The target is [ribosomal protein bS18]-alanine N-acetyltransferase from Parashewanella.

Target sequence: MNTTAQNQFKFVTTKKQHLEQILEIENSAHSYPWSESNLSSCFSRLYHNTGVELNGKLVAFSIIHQVVDESTLMDICVHPNYQGFGFGKQLLIHAIDQAKNRNSAVMMLEVRASNHKALSLYEHLGFTETHRRKEYYQADSKREDAIMMELRFD

Starting nanobody binder, numbered sequentially: QVQLQESGGGLVQAGGSLRLSCAASGSTIIFYNMGWYRQAPGKLRELVAAITRRGSTLYADSVKGRFTISRDNAKNTVYLQMNSLKAEDTAVYYCNALDVGLGGIKNYWGQGTQVTVSS

Here is the predicted structure of the unmutated complex.
């Protein structure tokens, strides 16, 4: 009954006390992790931060910034040991629902063009490309496009 | 990376007006949510006004009806029109740009401009 562990997870509001766990997840899962300074700056009034707890342990998090009716998925990350169980998709669906409850008209995001896994997930959930920032990010010896996407609720 | 320079601060009588400008360089502001923050001595920096990429605006309750944020993407500039100024508005005002992009620095800040409202 491996679904028992998945059925026992819960969504929690993440706060500054979770920063150490968030940083560990970020550093372990992303090729280009945010700095501690960037992550710590996301606990102010316009941010809506959610985590997935499994047996009291934070295993995934998301960071949403919202001004009036415009929300932005700033970061979403699942600890590598817990990837492949659907936590990322469930967390993103939850974040979308919460943004709708806050009267968001749109959720926006940016993703590296090389991140095909994230692109597939976002497209599956109905996000569509709006812009490209050509050669915006340095990646090793090359620059990489950033793909801007949105999901409209109205 | 975007660089922000504020101007237009100064000394003004209570009830007067000022217009702050934030000139951006190094990147176009079309990719950024823009904002004005202020910090009075001994207090935390607080949001004054924000304007989204799409033009939606948000104001702190203390300035609503008196201040207006606007953006001119063609001039790469953000403005804060401050009317009916009060002594409580005395602070250093900072321009902010929030990048929704991946990695790197998310929040960009100007150096600030002093606004002093005399009674």
């Amino acid at each position: 009954m491996n679904t028992t562990a998945q059925n026992q997870f819960k969504f929690v509001t993440t706060k500054k006390q979770h920063l150490e766990q968030i940083l560990e997840i970020e550093n372990s899962a992303h090729s280009y992790p945010w700095s501690e300074s960037n992550l710590s700056s996301c606990f102010s009034r316009l941010y809506h931060n959610t985590g997935v707890e499994l047996n009291g342990k934070l295993v995934a998090f998301s960071i949403i910034h919202q001004v009036v009716d415009e929300s932005t998925l700033m970061d979403i990350c699942v600890h590598p040991n817990y990837q492949g169980f659907g936590f990322g998709k469930q967390l993103l669906i939850h974040a979308i629902d919460q943004a709708k409850n806050r009267n968001s008209a749109v959720m926006m995001l940016e993703v590296r063009a090389s991140n095909h896994k994230a692109l597939s997930l976002y497209e599956h959930l109905g996000f569509t490309e709006t812009h490209r920032r050509k050669e915006y990010y340095q990646a090793d010896s090359k620059r990489e496009d950033a793909i801007m996407m949105e999901l409209r609720f109205d | 990376q975007v660089q922000l320079q504020e101007s237009g601060g100064g000394l003004v009588q209570a009830g007067g007006s000022l217009r702050l400008s934030c000139a951006a360089s190094g990147s176009t502001i079309i990719f950024y949510n823009m904002g004005w923050y202020r910090q009075a001595p001994g207090k935390l920096r607080e949001l004054v006004a924000a304007i989204t990429r799409r033009g939606s605006t948000l104001y702190a309750d203390s300035v609503k009806g008196r201040f207006t944020i606007s953006r001119d993407n063609a001039k790469n500039t953000v403005y804060l029109q401050m009317n009916s100024l009060k002594a409580e508005d005395t602070a250093v005002y900072y321009c902010n740009a929030l990048d929704v992009g991946l990695g790197g620095i998310k929040n960009y800040w100007g150096q600030g401009t002093q606004v002093t409202v005399s009674s």

All structures and binding effects here are computed, and only experiments could confirm them.

## Design 1

Is binding to the target diminished in the binder's Ser56→Ile variant?

Prediction: No, it is about the same. In CDR2, Ser56 rests against target Val68 and hydrogen-bonds to Asp69. Isoleucine gives up that bond but adds packing on target Glu70, perhaps an even trade. The starting binder remains the baseline.

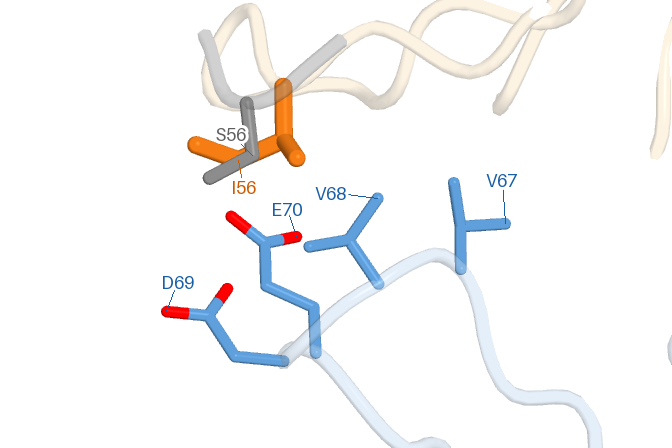
Ser56→Ile beside target Val68, Asp69 and Glu70, with the old side chain gray, the new one orange and target residues blue. The close-ups each come from a single predicted structure, whose polar contacts are dashed; some don't hold up in repeat predictions, and the text doesn't count them.

## Design 2

Could Leu102→Gln cost the binder some of its grip?

Prediction: No, the grip tightens. In CDR3, Leu102 lies against target Glu110, Val111, Arg112 and Tyr137, making backbone hydrogen bonds to Glu110 and Tyr137. Gln102 instead meets target Met74 and Asp75 and bonds through its backbone to Trp34. The loop may sit better this way, and the design becomes the baseline.

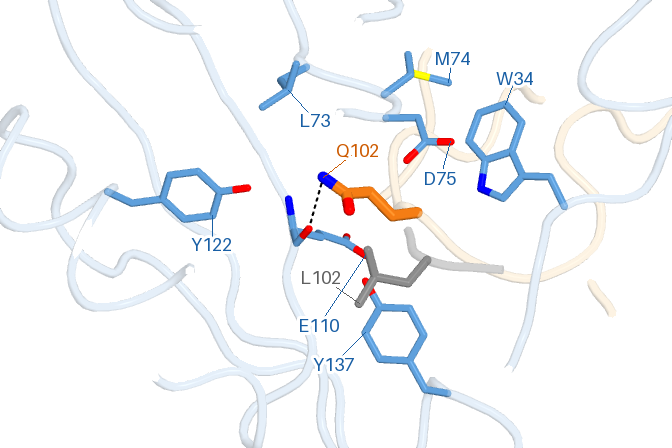
Leu102→Gln among target Trp34, Met74, Asp75, Glu110 and Tyr137.

## Design 3

What impact does Ser56→Asn have on binding strength?

Prediction: Binding strength decreases sharply. Asparagine keeps serine's contacts with target Val68 and Asp69 and adds a hydrogen bond to Glu70, so the contacts do not explain the loss. Ser56 stays.

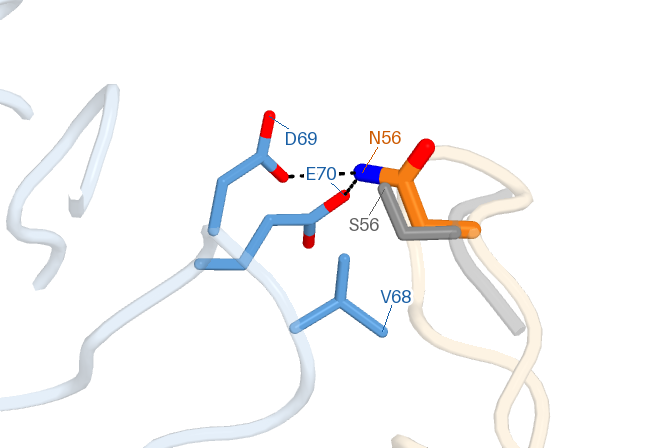
Ser56→Asn beside target Val68, Asp69 and Glu70.

## Design 4

Imagine a binder that differs from the baseline only by Arg54→Leu/Ile105→Pro. How would its affinity compare?

Prediction: Much higher affinity. In CDR2, leucine preserves arginine's contacts with target Glu70 and Met108 while removing a positive charge near target Arg152. In CDR3, Ile105 only grazes target Asn38, whereas proline nestles against Trp34, Cys42 and Met74. Binder Gly103 also gains a backbone hydrogen bond to target Asn38. Less repulsion and better nonpolar packing may both contribute, and both edits enter the baseline.

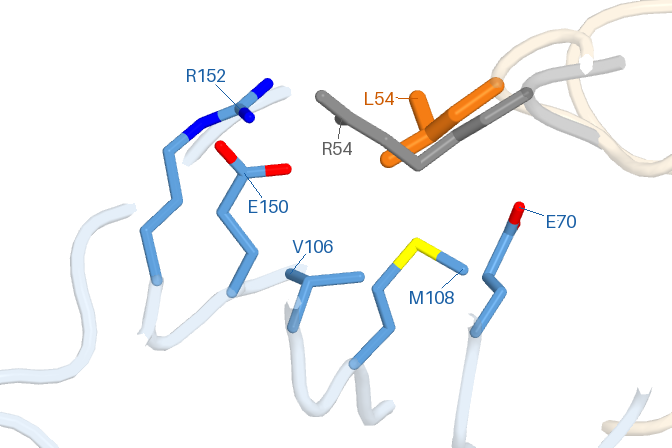
Arg54→Leu near target Glu70, Met108 and Arg152.

## Design 5

Does Ile30→Phe diminish binding?

Prediction: No, it is essentially undiminished. This CDR1 position goes from brushing target His131 to packing against it, but the added contact brings no clear gain. The baseline keeps Ile30.

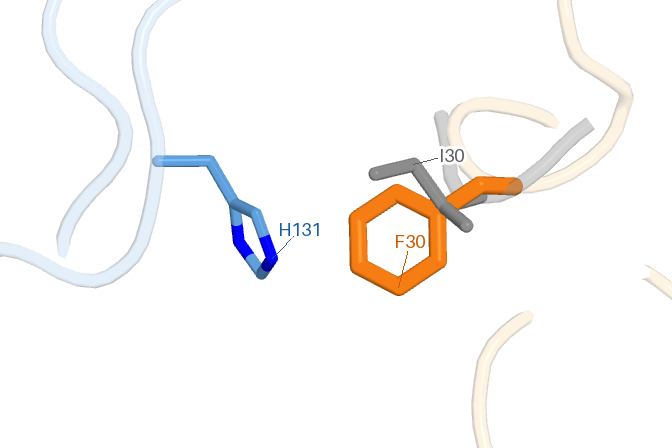
Ile30→Phe beside target His131.

## Design 6

Could Leu54→Asp loosen the binder's grip?

Prediction: Yes, it loosens greatly. The backbone hydrogen bond to target Glu70 survives, but leucine's packing on Glu70 and Met108 disappears. Aspartate also puts a negative charge beside that glutamate, so repulsion probably compounds the loss. Leu54 stays.

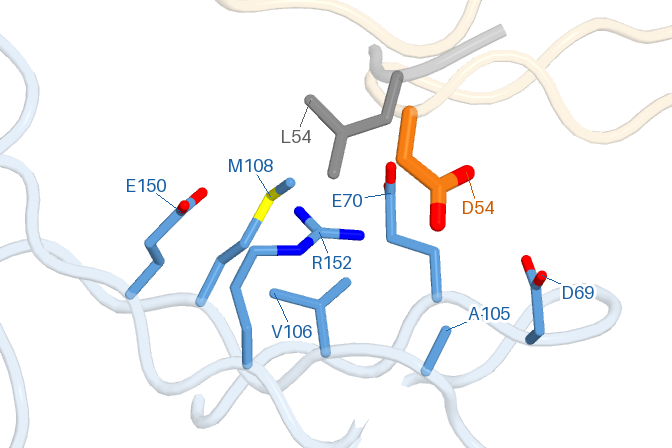
Leu54→Asp near target Asp69, Glu70 and Met108.

## Design 7

How does Leu54→Phe affect binding strength?

Prediction: Binding strength decreases. Phenylalanine retains leucine's contacts with target Glu70 and Met108 and also reaches Val106. No lost contact accounts for the result, though a rigid ring may fit less comfortably than leucine. The baseline stands.

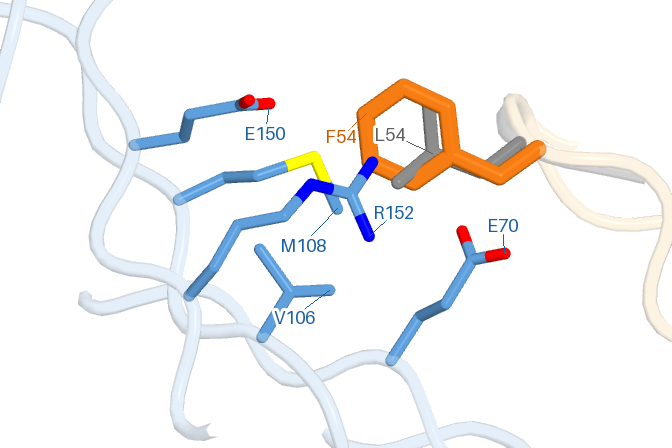
Leu54→Phe near target Glu70, Val106 and Met108.

## Design 8

Suppose the only edit is Gly104→Ala. How would affinity compare with the baseline?

Prediction: Lower affinity. Glycine sits lightly by target Trp34, Asn38 and Met74. Alanine presses on Trp34 and Asn38, while neighboring binder Gly103 loses its backbone hydrogen bond to Asn38. Even a methyl group may disturb this stretch of CDR3, so Gly104 stays.

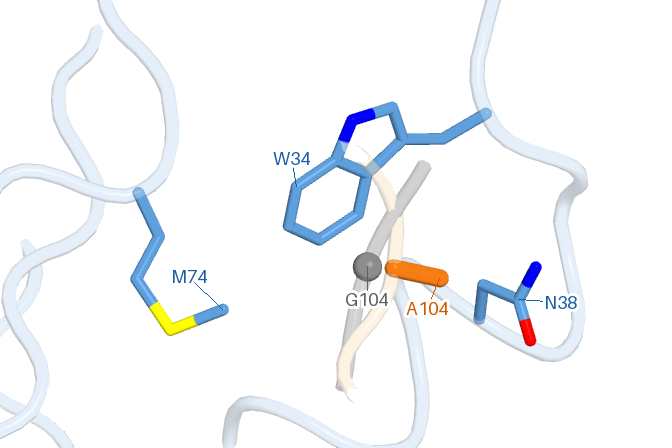
Gly104→Ala beside target Trp34, Asn38 and Met74.

## Design 9

Is binding diminished in the Phe31→Ala variant?

Prediction: Yes, diminished. Both CDR1 side chains touch target Arg133 and Met148, but a methyl group presumably covers them less well than a ring. Binder Tyr32 gains a hydrogen bond to target Arg133, while binder Val100 loses contact with target His65. Phe31 is kept.

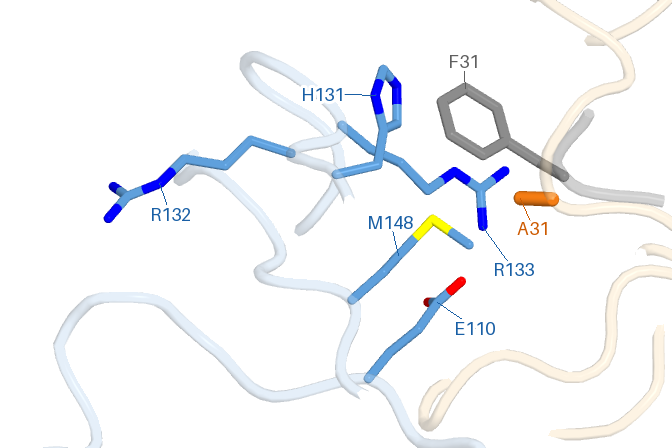
Phe31→Ala near target Arg133 and Met148.

## Design 10

Could Leu58→Ile/Gly101→Ile cost the binder some grip?

Prediction: Yes, the grip loosens. Either residue at CDR2 position 58 only skims target Val67 and Val68. In CDR3, Ile101 packs against target Glu110 and Tyr136, which glycine hardly reaches. Lost loop flexibility could outweigh that packing, but the two effects cannot be separated. Neither edit is kept.

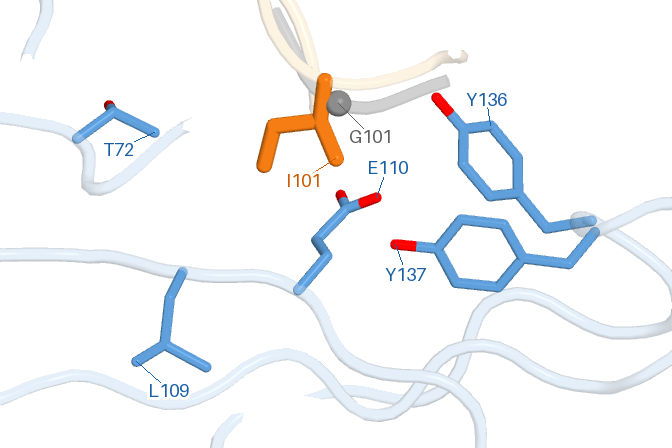
Gly101→Ile near target Glu110 and Tyr136.

## Design 11

What does Thr52→Tyr/Gly101→Ile do to binding strength?

Prediction: Binding strength falls steeply. In CDR2, Thr52 packs on target Val67 and Glu70 and hydrogen-bonds to Glu70. The bulkier tyrosine lies against Val67 and Val68 without that bond. Ile101 contacts target Tyr136, and binder Pro105 loses its packing on target Trp34. Either edit could be responsible, and the baseline is unchanged.

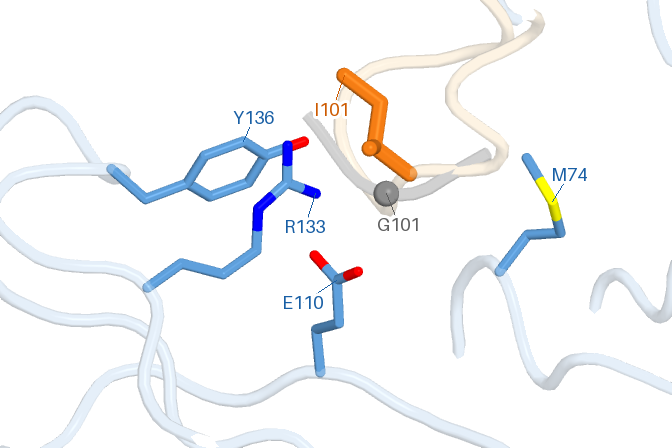
Gly101→Ile near target Glu110, Arg133 and Tyr136.

## Design 12

Picture the baseline with only Thr52→Asp. How would its affinity compare?

Prediction: Lower affinity. Aspartate still touches target Val67 and Glu70, but replaces threonine's hydrogen bond with a negative charge near Asp69 and Glu70. Binder Leu54 also loses its backbone bond to target Glu70. This acidic patch seems to prefer a small, neutral hydrogen-bond donor, and Thr52 stays.

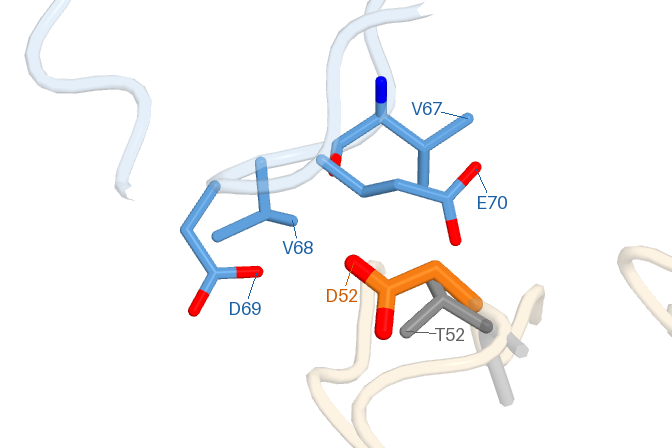
Thr52→Asp beside target Val67, Asp69 and Glu70.

## Design 13

Is binding diminished in the Leu54→Phe/Gly101→Asn variant?

Prediction: Yes, greatly diminished. Phe54 again adds contact with target Val106. Unlike glycine, Asn101 packs on target Glu110 and Tyr136 and hydrogen-bonds to Tyr136. Phe54 alone costs less, which suggests that Asn101 adds a penalty despite its new contacts. Both edits are dropped.

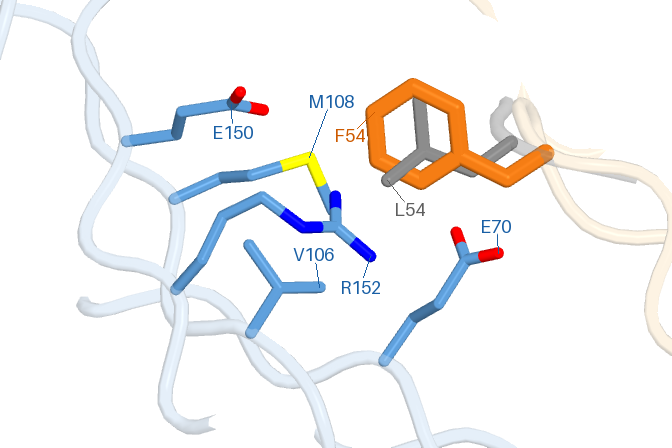
Leu54→Phe near target Glu70, Val106 and Met108.

## Design 14

Could Ser56→Met weaken the binder's grip?

Prediction: Yes, it weakens markedly. Methionine rests on target Val68 and Asp69 but lacks serine's hydrogen bond to Asp69. That cannot be the whole explanation, since isoleucine loses the same bond with little effect on an earlier baseline. Ser56 remains.

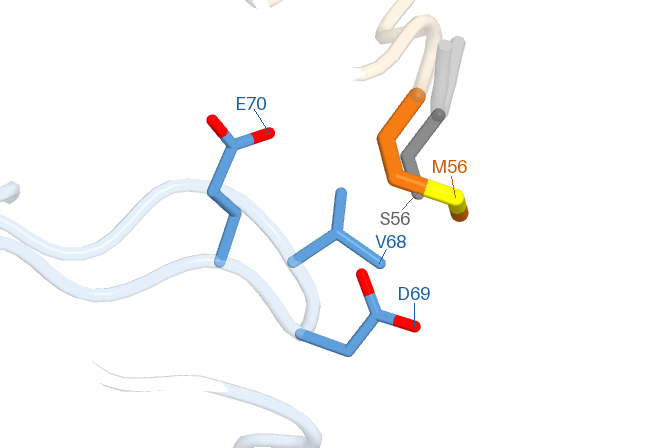
Ser56→Met beside target Val68, Asp69 and Glu70.

## Design 15

What is the impact of Pro105→Val on binding strength?

Prediction: Binding strength decreases. Proline's packing on target Trp34, Cys42 and Met74 gives way to a glancing contact with Asn38, and binder Gly103 loses its backbone bond to that asparagine. Valine is also nonpolar, so proline's ring probably matters by shaping the loop. Pro105 stays.

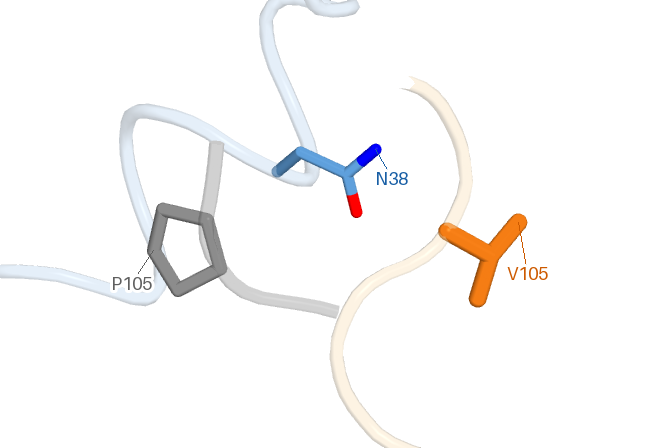
Pro105→Val near target Asn38, with the old binder laid onto the new pose.

## Design 16

Imagine the baseline with Asn33→Ile alone. How would its affinity compare?

Prediction: Higher affinity. In CDR1, asparagine lies just within reach of target His65, Val67 and Glu70, and isoleucine only brushes His65 and Glu70. Packing on target Glu70 passes from binder Leu54 to Arg53. The direct contacts explain little, so the benefit may be indirect. This design becomes the baseline.

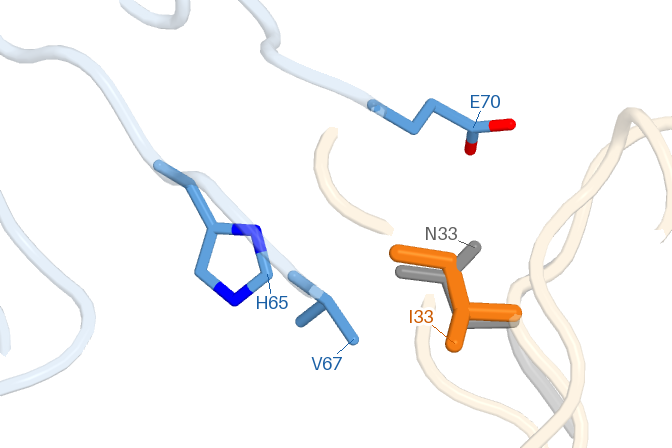
Asn33→Ile near target His65, Val67 and Glu70.

## Design 17

Does Ser56→Leu/Gly104→Asp diminish binding?

Prediction: Yes, severely. Leu56 loses serine's packing on target Val68 and its hydrogen bond to Asp69. Asp104 presses on target Trp34 and Asn38, where glycine makes little contact, and hydrogen-bonds to Ser35. Other edits at each position have also lowered predicted binding, so either could be responsible. Neither is kept.

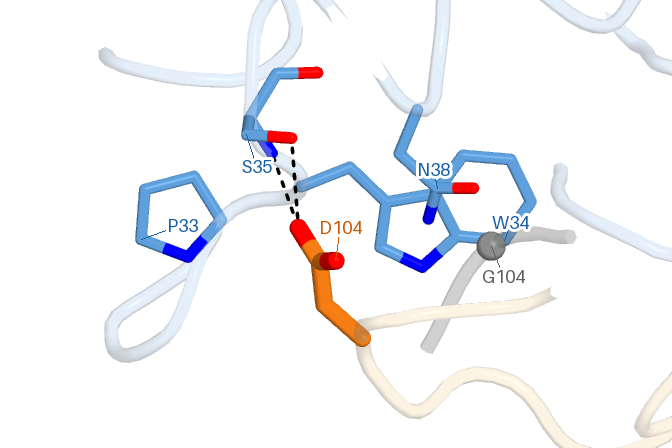
Gly104→Asp near target Trp34, Ser35 and Asn38, with the old binder laid onto the new pose.

## What this target wants

The best binder is design 16, carrying Asn33→Ile/Arg54→Leu/Leu102→Gln/Ile105→Pro. It is predicted to bind far better than the starting nanobody, with a confidently modelled interface.

Final sequence: QVQLQESGGGLVQAGGSLRLSCAASGSTIIFYIMGWYRQAPGKLRELVAAITRLGSTLYADSVKGRFTISRDNAKNTVYLQMNSLKAEDTAVYYCNALDVGQGGPKNYWGQGTQVTVSS

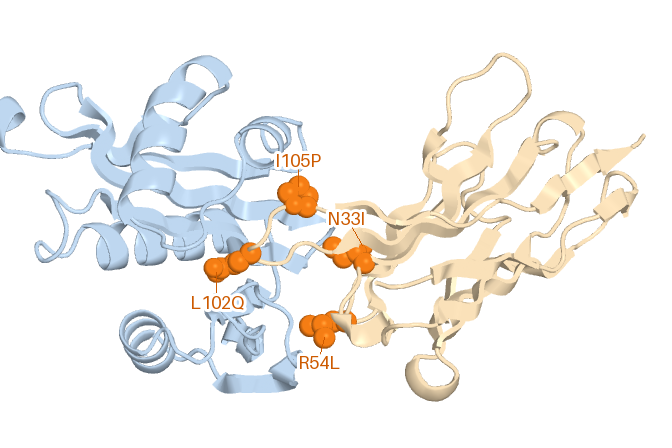
The final complex, with the target pale blue, the binder pale orange and side chains that differ from the start as orange spheres.

In CDR2, the predictions favor small hydroxyl side chains, Thr52 and Ser56, hydrogen-bonding to target Glu70 and Asp69. Binder Arg53, never edited, forms a salt bridge with that glutamate. Position 54 does best with leucine, which ends up against target Val106. In CDR1, they favor the ring of Phe31 over target His131, Arg133 and Met148, and isoleucine at 33.

In CDR3, they favor proline at 105 against target Trp34, Cys42 and Met74, and glycines at 101 and 104. Glutamine is preferred at 102, where it finally bonds to the backbone of target Glu110 and packs on Tyr137. Two unedited binder residues also contribute contacts: Asp99 pairs with target Arg133, and Val100 packs on target His65, Thr72 and Met74.

The predictions argue against negative charge at binder positions 52 and 54, a ring at 54, asparagine or methionine at 56, and side chains at 101 or 104. Extra contacts alone do not reliably improve predicted binding to this target.